Client: The target is a ferrous iron transporter FeoA-like domain-containing protein from Bacillaceae.

Target sequence: MVLADLKQGEKATIKDLSSLNQLVKTRLMNLGIYLGSEVNVKTKMPLGGPCVVECNGQRIGIRLHEANSIRVEKK

Starting nanobody, numbered sequentially: EVQLVESGGGLVQPGRSLTLSCAASGSISDSYVDGWYRQAPGKQRELVAAIDGDITGYADSVKGRFTISRDNAKNSIYLQMNSLRPEDTALYYCARYPIYKDATSYWGQGTQVTVSS

Consultant: All structures and binding outcomes here are computational predictions, and none has been measured.

Client: What does A103→I do in the binder's CDR3?

Consultant: It is expected to reduce affinity. A103 rests against the target's V52 and I60 and forms a backbone hydrogen bond with R59. Isoleucine's branching near the backbone may disturb that fit, but the variant has no reliable pose.

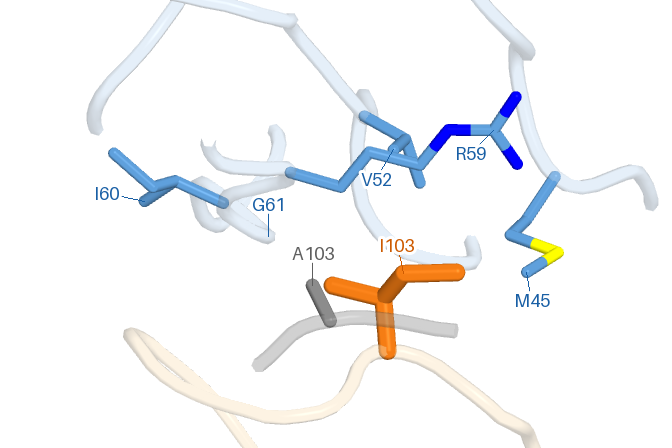
A103→I near target V52, R59 and I60, with the old side chain gray, the new one orange and target residues blue. Here and below, any dashes link polar atoms that lie close in one sampled model; the text counts only contacts that most of the models share.

Client: And going smaller, with A103→G?

Consultant: Predicted affinity is lower, and the binding geometry is uncertain. Glycine removes the methyl group that meets target V52 and I60, and may loosen the loop.

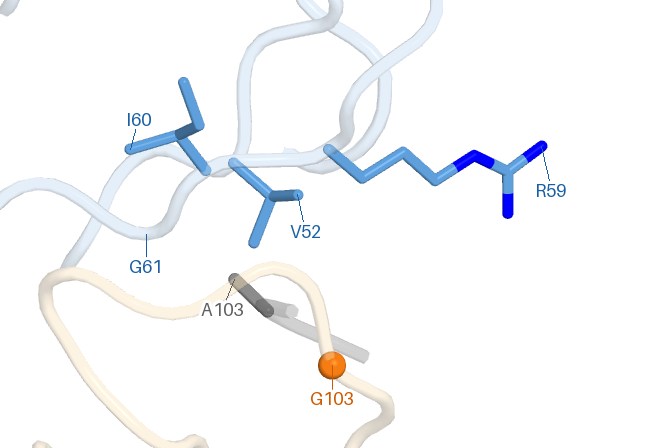
A103→G beside target V52 and I60.

Client: What about Y97→L/I99→L in CDR3?

Consultant: The pair ranks lower than the start. Binder Y97 originally contacts target M45, while I99 meets P50 and R63. Without a dependable pose, the contacts cannot explain the drop.

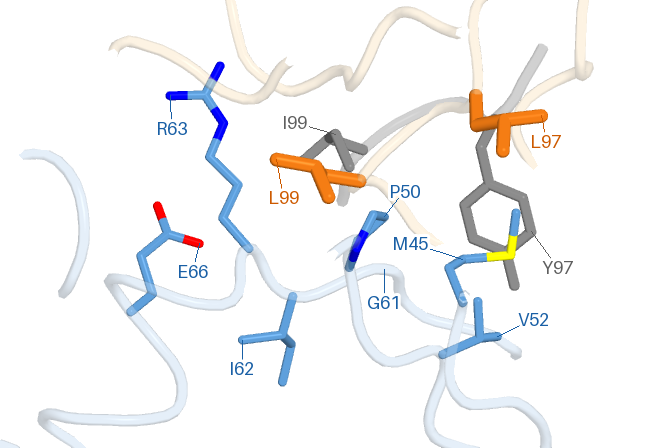
Y97→L/I99→L near target M45, P50 and R63.

Client: How does K101→M fare?

Consultant: It scores about level and is not kept. The lysine lies against L31 on a target helix. Methionine might offer similar nonpolar contact, though its placement is unresolved.

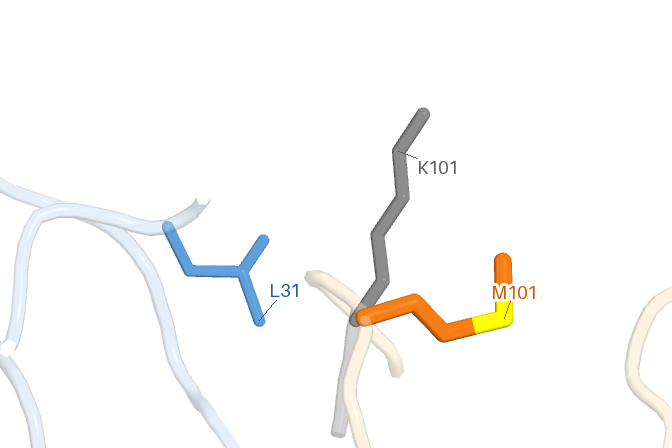
K101→M beside target L31.

Client: What happens with V33→W/Y100→Q?

Consultant: Together they are predicted to be harmless, but are not adopted. Binder Y100 contacts target R27, L28 and E66, hydrogen-bonds to R63 and E66, and pairs backbones with G61. Glutamine only grazes that site. In CDR1, tryptophan extends valine's contact with target P50 to M45 and G49, possibly offsetting the loss.

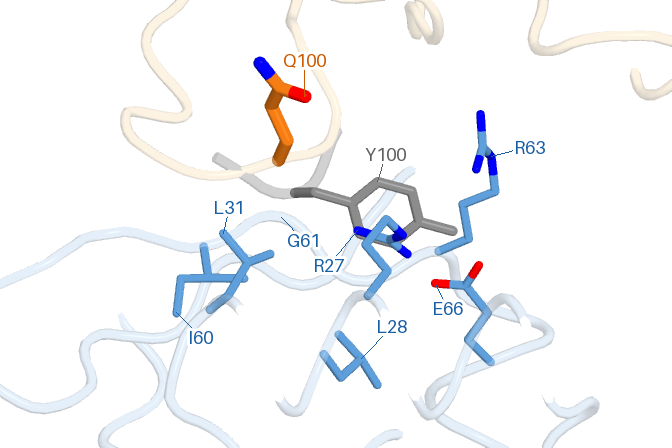
Y100→Q among target R27, L28, G61 and E66.

Client: And V33→I/Y100→D?

Consultant: This scores below the start and yields no trustworthy pose. Aspartate removes the ring and could bring negative charge near target E66, but the two changes' effects cannot be separated.

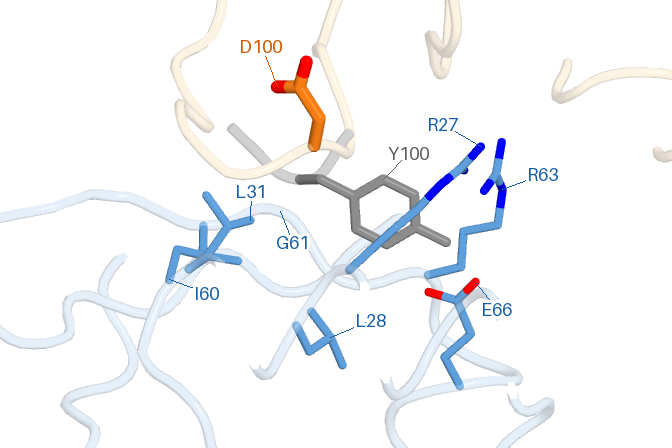
Y100→D, overlaid on the earlier pose, near target R27, L28 and E66.

Client: What does S31→D do in CDR1?

Consultant: Predicted affinity hardly moves, so serine stays. Aspartate turns faint contacts with target R27 and R63 into salt bridges. However, binder D102 loses its backbone hydrogen bond to target R59, which may cancel the benefit.

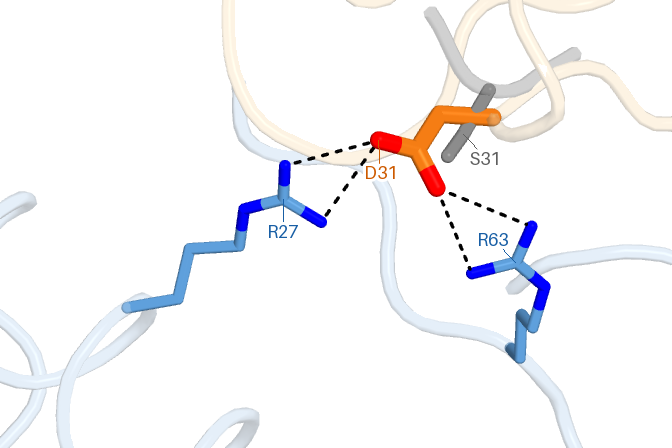
S31→D beside target R27 and R63.

Client: What about Y100→T alone?

Consultant: It is predicted to be harmful. No clear pose emerges, but threonine is probably too short to span target R27, L28 and E66 as tyrosine does.

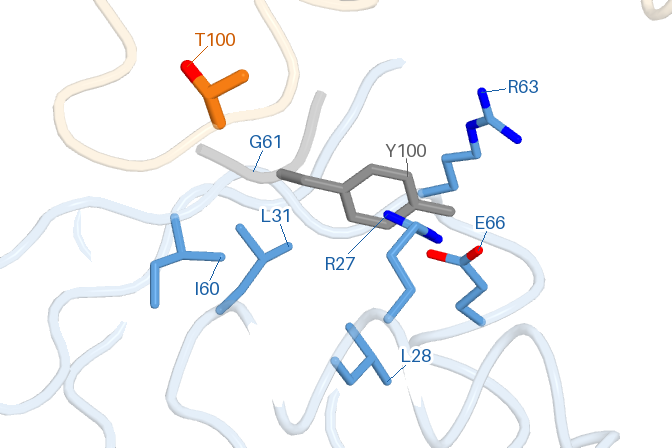
Y100→T near target R27, L28 and E66.

Client: How does A103→L compare?

Consultant: It ranks alongside the start and is not retained. Leucine touches target V52, R59, I60 and G61, but binder positions 102 and 103 lose their backbone bonds to R59. New contacts may compensate: binder S31 hydrogen-bonds to target R27, I55 reaches target H65, and Y100 reaches target L31. Isoleucine's problem therefore seems to be shape more than size.

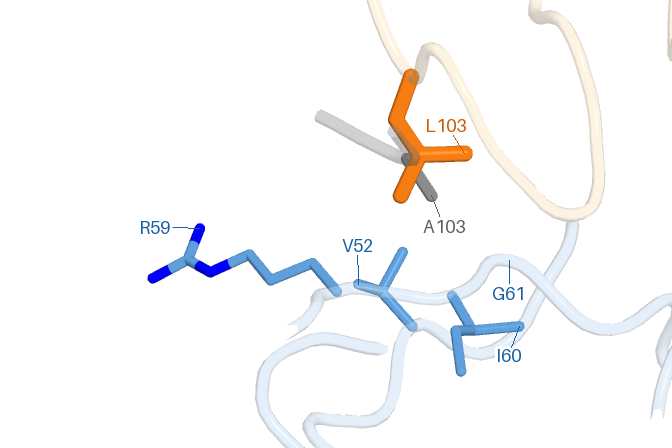
A103→L beside target V52, R59, I60 and G61.

Client: And Y100→N?

Consultant: Expected affinity falls, with no settled pose. Asparagine can form hydrogen bonds, but presumably cannot replace the ring's broad contact with target R27 and L28.

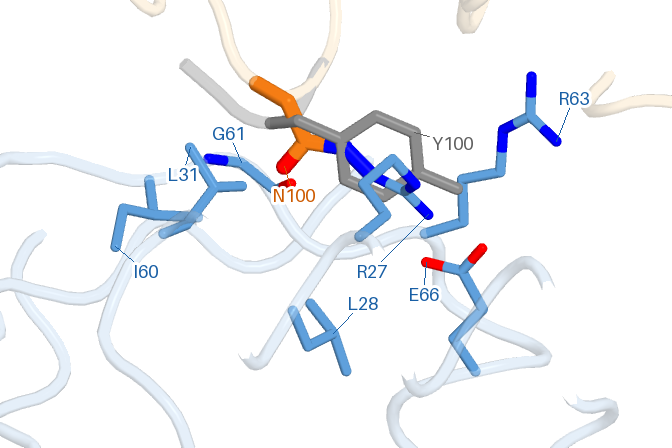
Y100→N near target R27, L28 and E66.

Client: What does Y58→L do in CDR2?

Consultant: It is predicted to be neutral, so the start remains the working design. Either side chain only brushes target L47. Elsewhere, the binder's own L47 gains contact with target M45, while D102 loses its backbone bond to target R59.

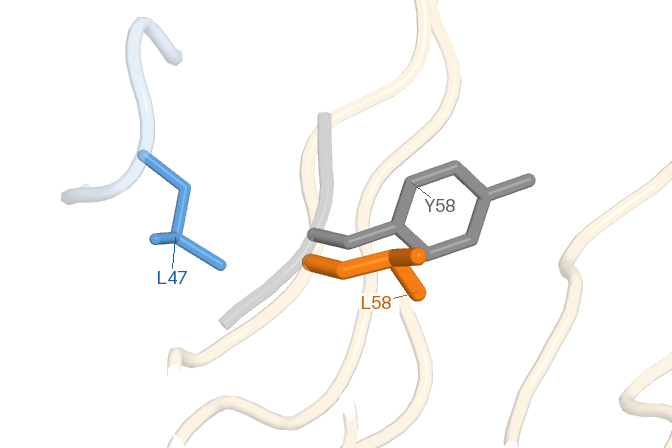
Y58→L beside target L47.

Client: What about G57→N/K101→R?

Consultant: This is expected to enhance affinity and becomes the working design. Asparagine lightly touches target L47, where glycine has no steady contact. Arginine trades lysine's packing against target L31 for glancing contact with L31 and R59. These contacts do not explain the gain, and neither change can take sole credit.

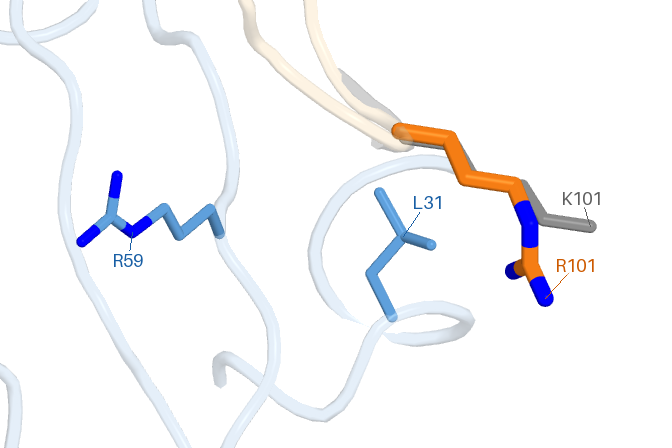
K101→R near target L31 and R59.

Client: How does S31→T/D52→T fare from there?

Consultant: It ranks far lower, without a reliable pose. Binder D52, in CDR2, lies against target R63 and forms a salt bridge that threonine cannot make. That loss is the likelier cause, since S31 only skims the same arginine, but neither change is isolated.

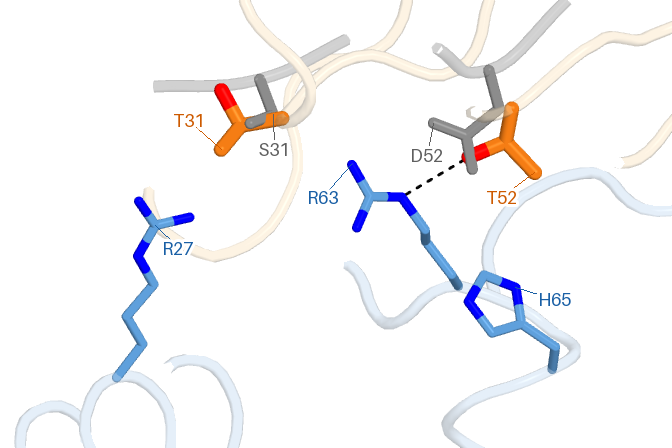
S31→T/D52→T near target R27, R63 and H65.

Client: And Y97→L by itself?

Consultant: Predicted affinity is much higher, and the change is carried forward. Tyrosine here contacts target M45 and P50, whereas leucine meets P50 and V52, perhaps fitting this nonpolar patch more snugly. Binder S31 also gains a hydrogen bond to target R63, while binder Y37 loses contact with target M45.

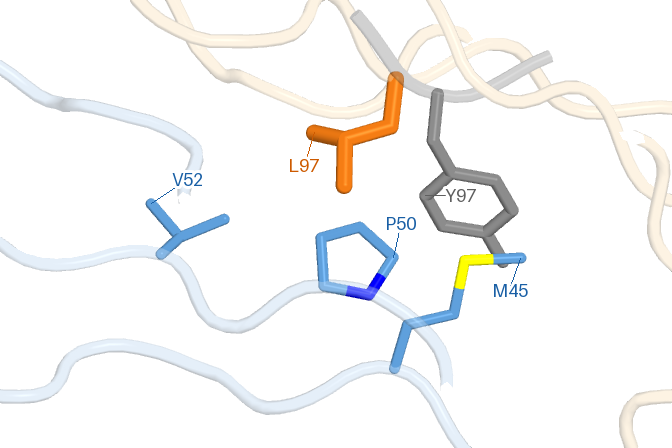
Y97→L beside target M45, P50 and V52.

Client: What happens with I99→L/Y100→D?

Consultant: The variant scores far below the working design and cannot be placed confidently. Given the earlier substitutions at 100, losing tyrosine's packing and its hydrogen bond to target E66 is a plausible cause.

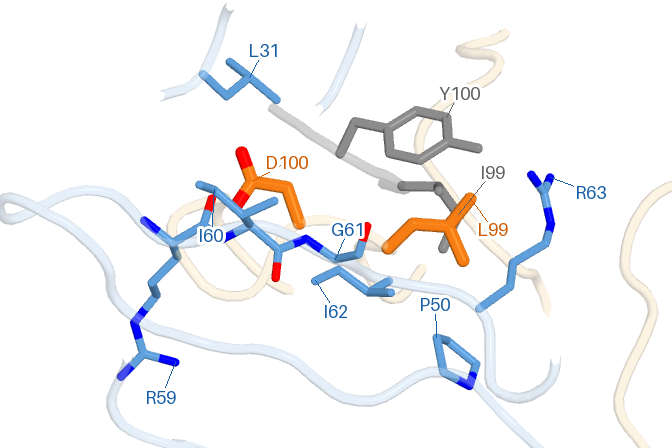
I99→L/Y100→D, overlaid on the earlier pose, near target P50, G61 and R63.

Client: And L97→Y/Y100→S?

Consultant: That is expected to reduce affinity sharply. It undoes the favorable leucine against target P50 and V52 and removes the ring against R27 and L28. Both probably matter, though no dependable pose shows how.

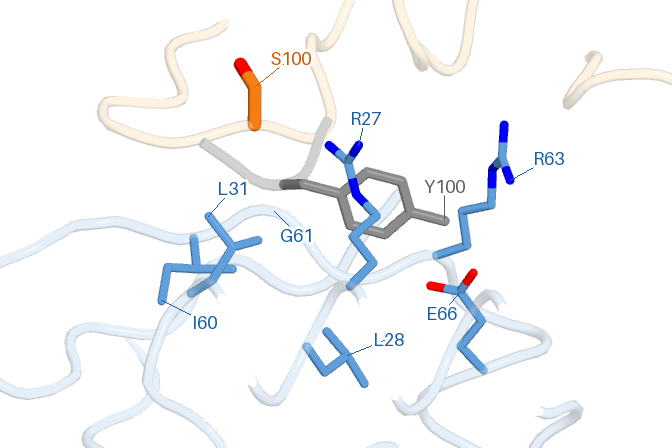
Y100→S near target R27, L28 and E66.

Client: What does I99→L do alone?

Consultant: It ranks higher and joins the working design. Leucine meets target P50 and R63 just as isoleucine does, and binder S31 loses its hydrogen bond to R63, so the contacts leave the gain unexplained. Leucines at 97 and 99 rank lower together on the starting sequence, which suggests their benefit depends on G57→N, K101→R or both.

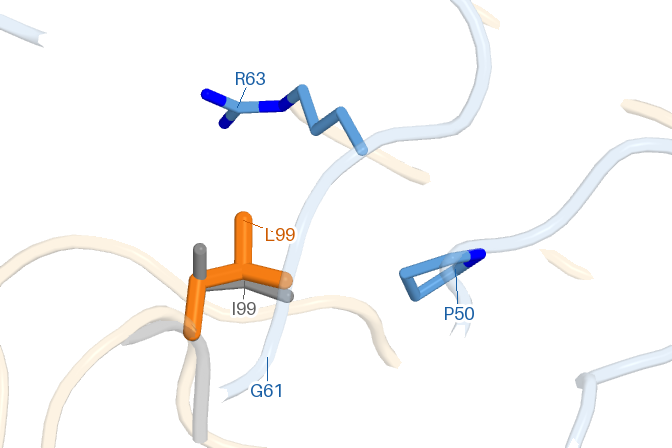
I99→L beside target P50, G61 and R63.

Client: How about R101→K/A103→P?

Consultant: The pair is predicted to be very harmful. Position 101 still contacts target L31. Proline touches target R59 but lacks the amide hydrogen for alanine's backbone pairing, and that bond disappears along with the V52 and I60 contacts. Binder V33 and L47 also lose target M45, and L97 loses target V52. Proline is the likelier cause, though it is not isolated.

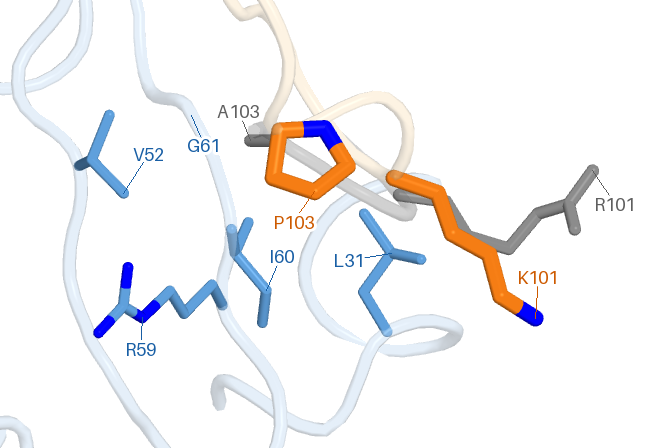
R101→K/A103→P near target L31, V52, R59 and I60.

Client: Which design ranks highest overall?

Consultant: The one carrying G57→N/Y97→L/I99→L/K101→R. Its predicted affinity is far above the start's, and its interface is modelled with confidence.

Final sequence: EVQLVESGGGLVQPGRSLTLSCAASGSISDSYVDGWYRQAPGKQRELVAAIDGDITNYADSVKGRFTISRDNAKNSIYLQMNSLRPEDTALYYCARLPLYRDATSYWGQGTQVTVSS

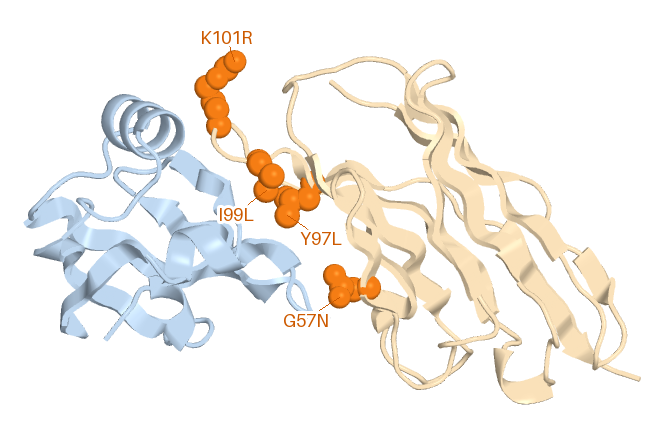
The final complex, with the target pale blue, the binder pale orange and side chains that differ from the start as orange spheres.

Client: What does this target want from a binder?

Consultant: The predictions favor nonpolar cover for the target's M45, P46, L47, P50 and V52, supplied by binder V33, framework L47 and leucines at 97 and 99. Those leucines are favored in a design that also has N57 and R101, the latter resting against target L31.

They also favor tyrosine at binder position 100, spanning target R27, L28 and E66 with a backbone bond to G61, and probably an acidic residue at 52 to pair with target R63. Binder D102 and a compact A103 hold the backbone against the target strand at R59.

The changes to avoid are short polar residues at 100, glycine or isoleucine at 103, and probably proline at 103 or loss of the charge at 52. Extra contacts, even salt bridges from position 31, need not raise predicted affinity, and a change is best judged within the sequence that will carry it.